Designing a minibinder against RadA

The site on the DNA repair protein RadA, from a Rikenellaceae bacterium, mixes nonpolar side chains with acidic and neutral polar ones. A binder has to cover the greasy surface while leaving the polar groups either a partner or access to water.

Target sequence: MTDPACDLAIVVAILSSNFDLSVSPSYCFAGEVGLSGEIRPVSQIERRVAEAEKLGFSTIFISKYNKPFSNGKKSKIKIIELSDIPSLVRNLFQQ

Starting binder, 80 residues: MRIVVMRRNLPRFLRLIRIVLKLLGAYEGMDEEEAEEVVEEFMEELEEELSEEEEEIIFDDEIFKKIFRRFRELRRRRRQ

Predicted complex (target, then binder):
């Protein structure tokens, strides 16, 4: 676990256990989580989004603060941009 | 759900637990000062339990639920 982009997925797993609610297996997460609960940008976000699409994920959750990128004109993956863990919780668990 | 944490990565993983616990405390009505104190004390207890020789540490749903229960119990004890 040396890739900071894995932080967000780990936090989602912990929260899923706390709320006893499953998270769709078609969701993908890429973001670093800071000490204040902010979701930070990660390197190579364009490549990560393209890879998630190729692997068949329906939705990828990323930081609102990534640099702008082009995901191709016919991309089918939904991109959800988040600023912090509270906004993640509201989005995934309606809390 | 099952997370396998290598001991060399444990400090980063515990940081994520700390962040989640502070959030959960806020949902349960802790102000920032109380949350900081309770989380700090709890993390010290947790880290002492994880001072084992194992190179890999497994966190599954059952372990997380136990962690959350103990966190809430610590707050209750502090308020007595």
């Amino acid at each position: 676990m040396t890739d900071p982009a894995c932080d967000l997925a780990i936090v989602v797993a912990i929260l899923s256990s706390n709320f006893d609610l499953s998270v769709s297996p078609s969701y993908c997460f890429a973001g670093e989580v800071g000490l204040s609960g902010e979701i930070r940008p990660v390197s190579q976000i364009e490549r990560r989004v393209a890879e998630a699409e190729k692997l068949g994920f329906s939705t990828i959750f990323i930081s609102k603060y990534n640099k702008p990128f082009s995901n191709g004109k016919k991309s089918k993956i939904k991109i959800i941009e988040l600023s912090d863990i509270p906004s993640l919780v509201r989005n995934l668990f309606q809390q | 759900m099952r997370i396998v944490v290598m001991r060399r990565n444990l400090p980063r993983f515990l940081r994520l637990i700390r962040i989640v616990l502070k959030l959960l405390g806020a949902y349960e009505g802790m102000d920032e000062e109380e949350a900081e104190e309770v989380v700090e004390e709890f993390m010290e207890e947790l880290e002492e339990e994880l001072s084992e020789e194992e190179e890999e540490i497994i966190f599954d749903d059952e372990i997380f639920k136990k962690i959350f229960r103990r966190f809430r119990e610590l707050r209750r004890r502090r308020r007595q």

All structures and binding effects here come from computation, not measurement. The binder meets the site mainly through helices 1 and 3. Each design is compared with the template, the best design so far, and every change is to the binder.

Design 1. What follows from V4T in strand 1 and R12D in helix 1?

Prediction: binding is much weaker. R12 lies against target P4 and forms salt bridges with D7 and E32, whereas D12 only grazes T2. Position 4 has no lasting contact either way, so the likelier cause is an acid replacing a base near target acids.

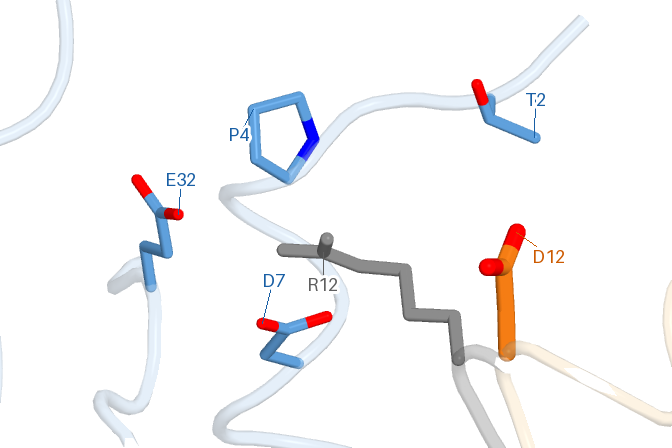
R12D near target T2, P4, D7 and E32, with the old side chain gray, the new one orange and target residues blue. Only one of the repeated predictions is pictured each time, with dashes for its possible hydrogen bonds; the text counts only contacts that most of the models share.

Design 2. How does L23I in helix 1 fare alongside D61L in helix 3?

Prediction: much weaker binding. I23 still meets target I85 and P86. L61 reaches target A13 and keeps the backbone hydrogen bond to S17, but cannot make the side-chain bond of D61. Binder R72 also loses its bond to target N18. These polar losses may explain the drop.

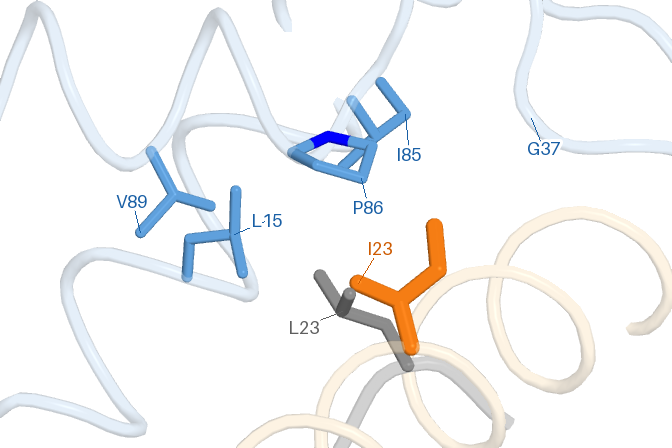
L23I with target L15, G37, I85, P86 and V89.

Design 3. What about V4W with D61S?

Prediction: this pair binds much more weakly. Position 4 stays off the target. S61 only brushes target S17, to which D61 hydrogen-bonds, and binder V20, L24 and F68 each lose some contact. Serine may be too short, though the bulky tryptophan could also disturb the fold.

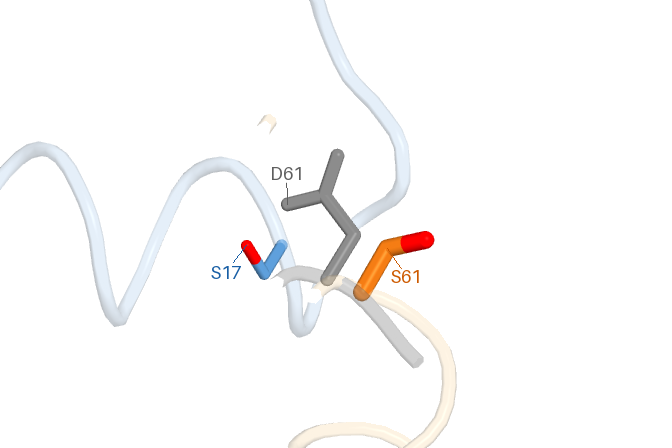
D61S beside target S17.

Design 4. What happens with V4I and, in helix 1, R15I?

Prediction: binding becomes much weaker. Position 4 again makes no lasting contact. R15 pairs with target D7 and rests against L35, while I15 hardly reaches L35. Binder R12 trades target P4 and E32 for the backbone of V33, and R72 releases N18, suggesting wider disruption of the polar contacts.

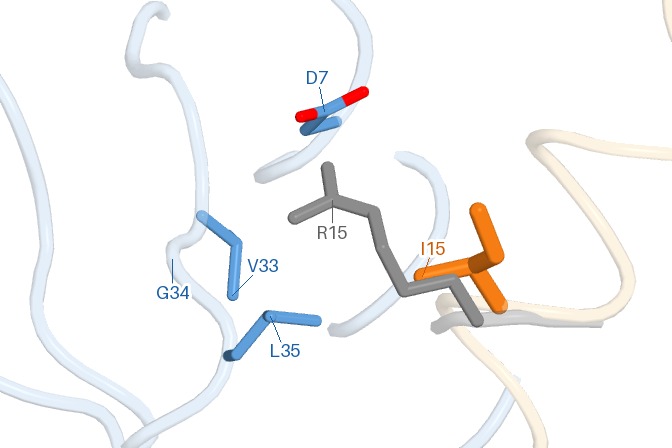
R15I with target D7, V33, G34 and L35.

Design 5. What do V5K in strand 1 and R12Q do together?

Prediction: they make binding much weaker. K5 gives up the contact of V5 with target M1. Q12 hydrogen-bonds to target D7 and touches I10, but a neutral amide cannot form salt bridges, which probably contributes.

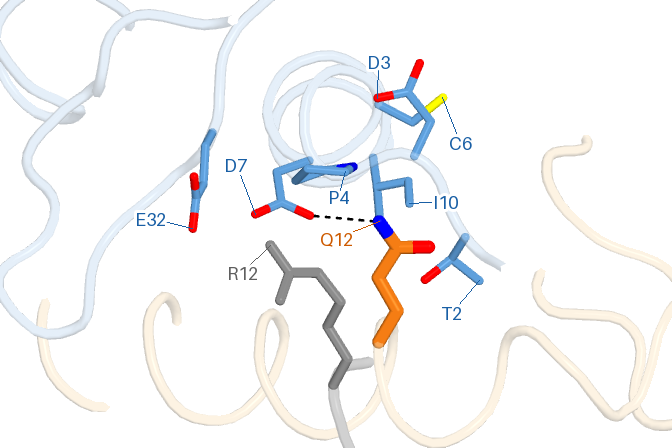
R12Q among target T2, D3, P4, C6, D7, I10 and E32.

Design 6. How do I3L in strand 1 and L23W fare?

Prediction: binding is stronger. W23 keeps target I85 and P86 and adds L15, F19 and V89, while L3 settles against A13, which I3 only skims. Binder L24 loses target N18. The broad indole ring plausibly covers nonpolar surface that leucine leaves open, though neither change is tested alone. Both enter the template.

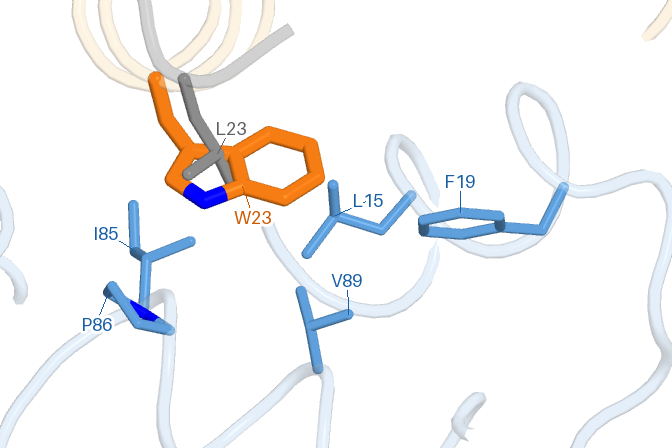
L23W with target L15, F19, I85, P86 and V89.

Design 7. What comes of R12N with F68Y in helix 3?

Prediction: much weaker binding results. N12 offers only a hydrogen bond to target D7. F68 spans target I14, S17 and N18, but Y68 retains only N18, and R72 loses its bond there. New polar contacts from binder N9 and R15 apparently do not compensate.

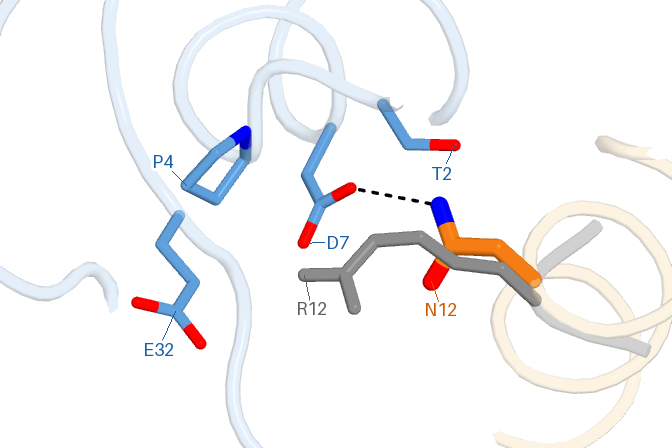
R12N near target T2, P4, D7 and E32.

Design 8. What is the effect of K22R in helix 1 and F64L in helix 3?

Prediction: the pair gives stronger binding. K22 has no lasting partner, but R22 hydrogen-bonds to the backbone of target L35. L64 keeps target I14 and S17, and binder F13 and I17 now reach I14 too. The new bond and closer packing may both help, even though binder D61 now sits near the like-charged target D20. The template takes both changes.

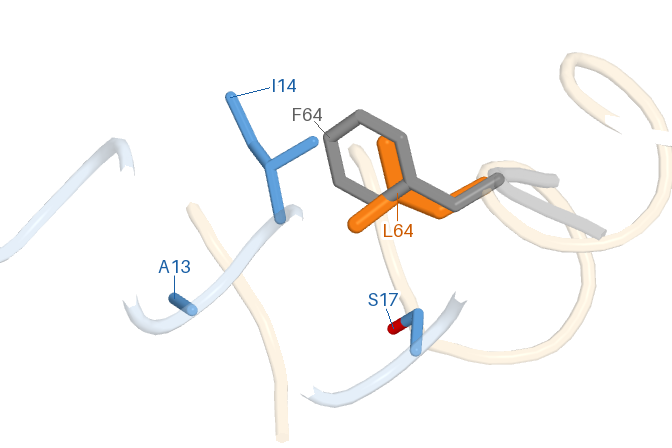
F64L with target A13, I14 and S17.

Design 9. How does the template respond to R12K and L64E?

Prediction: its binding is much weaker. K12 keeps the salt bridge to target D7 but misses E32 and P4, perhaps because lysine lacks arginine's broad charged tip. E64 hydrogen-bonds to target S17 but abandons the nonpolar I14, and binder D61 loses its own bond to S17.

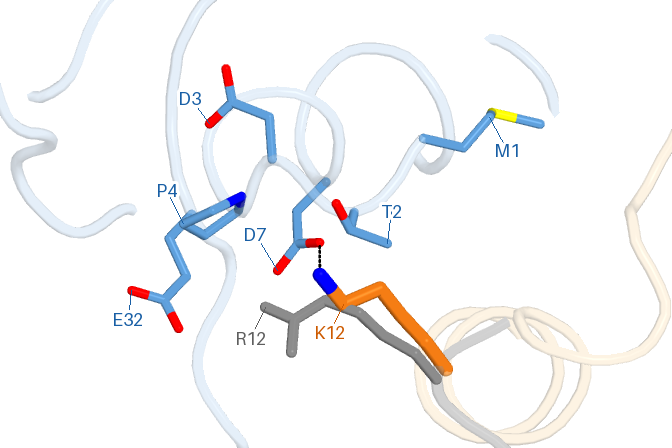
R12K among target M1, T2, D3, P4, D7 and E32.

Design 10. What do N9H and I19V, both in helix 1, bring?

Prediction: binding is essentially unchanged. H9 touches target M1 as N9 does. The smaller V19 keeps target L35 and loses V33, which binder L16 picks up, possibly offsetting the loss. The template stays as it is.

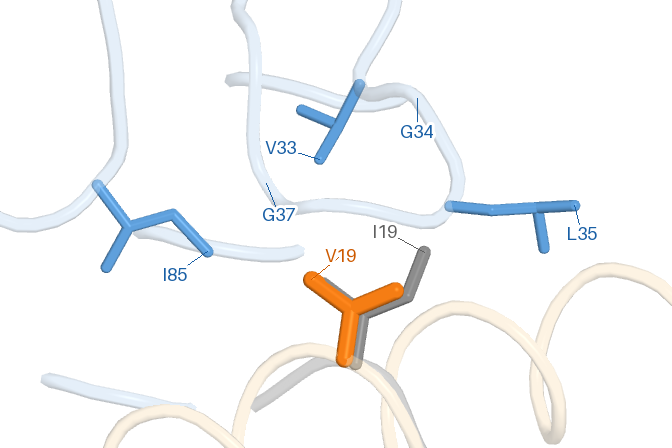
I19V with target V33, G34, L35, G37 and I85.

Design 11. What follows from F68T and R72N in helix 3?

Prediction: binding turns much weaker. T68 touches target N18 but leaves I14 and S17, and N72 scarcely reaches N18, to which R72 hydrogen-bonds. Both replacements seem too short. Binder F13, L16 and R22 also lose contacts.

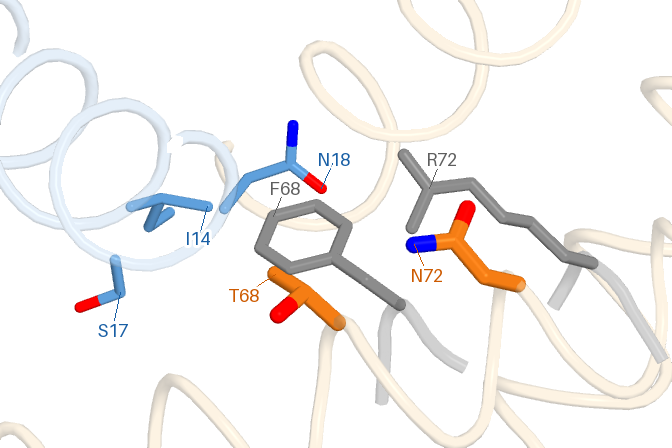
F68T and R72N with target I14, S17 and N18.

Design 12. How do L16H and I19D in helix 1 fare?

Prediction: far weaker binding, with no reliable placement of the binder. In the template, L16 lies against target D7, I10 and V11, and I19 against V33 and L35. The new contacts cannot be read, but burying polar groups on this largely nonpolar surface would likely be costly.

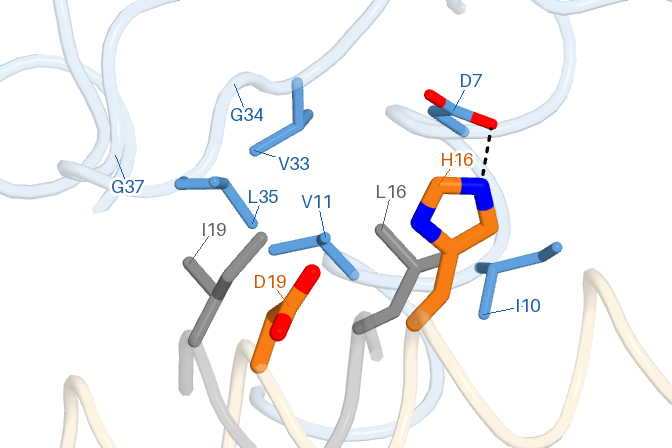
L16H and I19D with target D7, I10, V11, V33, G34, L35 and G37.

Design 13. What happens with R15K and I17E in helix 1?

Prediction: the design binds much more weakly. Both positions keep their neighbours, target L35 and I14 respectively, though binder R22 loses its backbone bond and F68 leaves target S17. The contacts explain this only partly; a carboxylate beside the nonpolar I14 may be the problem.

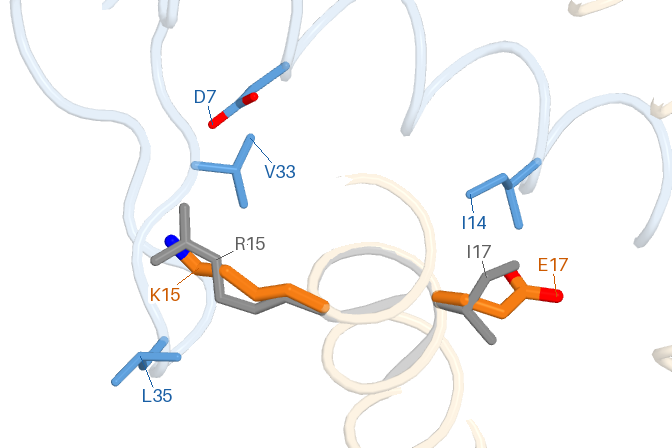
R15K and I17E with target D7, I14, V33 and L35.

Design 14. What about L16R with I17L?

Prediction: binding is weaker. L17 still meets target I14. R16 gains a salt bridge with target D7 but loses I10, while binder R12 loses target E32 and R15 loses L35. The added charge seems a poor trade for leucine's fit.

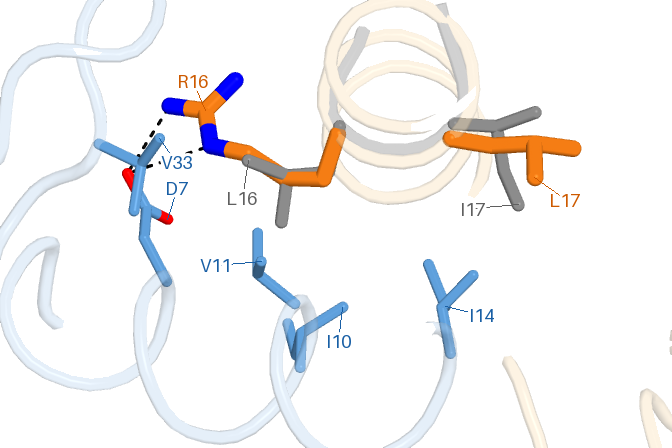
L16R and I17L with target D7, I10, V11, I14 and V33.

Design 15. What do N9L and R12T do?

Prediction: they give weaker binding. L9 preserves the contact with target M1, but T12 only grazes D7 and makes no salt bridge. As with the other replacements of R12, losing the link between target D7 and E32 is a likely cause.

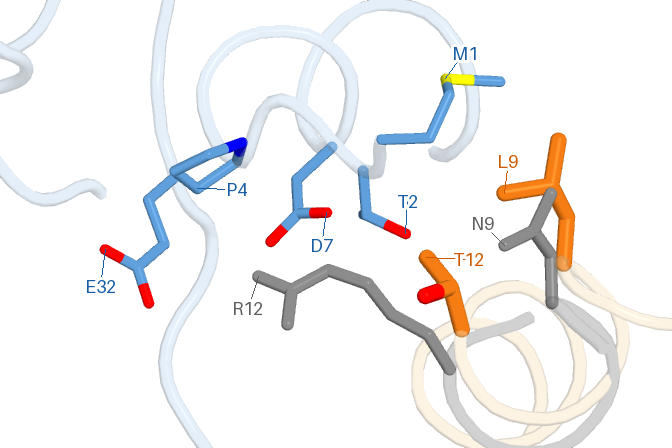
R12T and N9L with target M1, T2, P4, D7 and E32.

Design 16. What comes of F13H in helix 1 and K65V in helix 3?

Prediction: binding is much weaker. H13 keeps target I10 but loses I14. V65 hardly touches target S17 and cannot make the salt bridge of K65 with D20, and binder R22 loses its backbone bond. Both nonpolar cover and charge pairing shrink, so either change could be responsible.

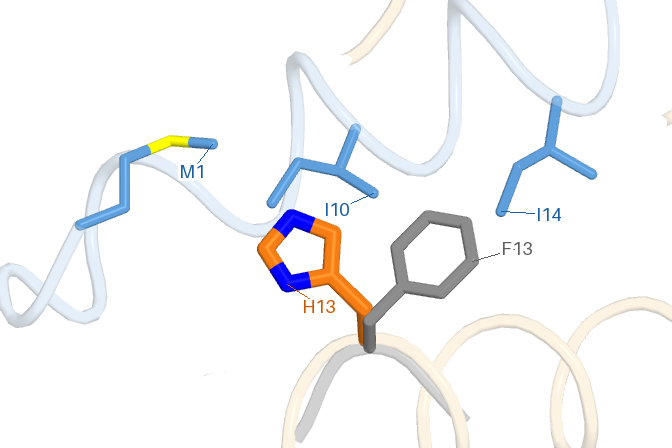
F13H with target M1, I10 and I14.

The best overall is design 8, which carries I3L, K22R, L23W and F64L. Its modelled interface is confident, and its predicted binding is stronger than that of the starting binder.

Final sequence: MRLVVMRRNLPRFLRLIRIVLRWLGAYEGMDEEEAEEVVEEFMEELEEELSEEEEEIIFDDEILKKIFRRFRELRRRRRQ

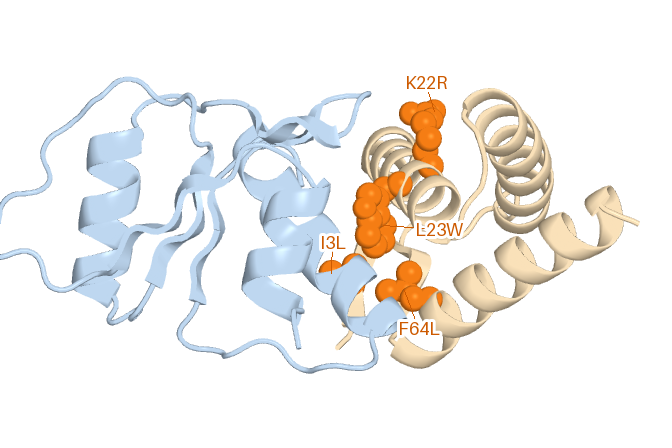
The final complex, with the target pale blue, the binder pale orange and side chains that differ from the start as orange spheres.

Because changes come in pairs, lessons about single positions are inferences. The predictions favor a nonpolar core: binder F13, L16, I17, V20, L64 and F68 over target I10, V11 and I14, with L3 against A13. They favor a large aromatic at binder position 23 for target L15, F19, I85, P86 and V89, and isoleucine or valine at position 19 beside target L35.

Around that core, they favor arginine at binder position 12 for target D7 and E32, R15 and R22 by target L35, D61 for S17, K65 for D20 and R72 for N18. They disfavor polar or charged groups in the core, shortened side chains at these polar contacts, and every tested replacement of R12, even lysine.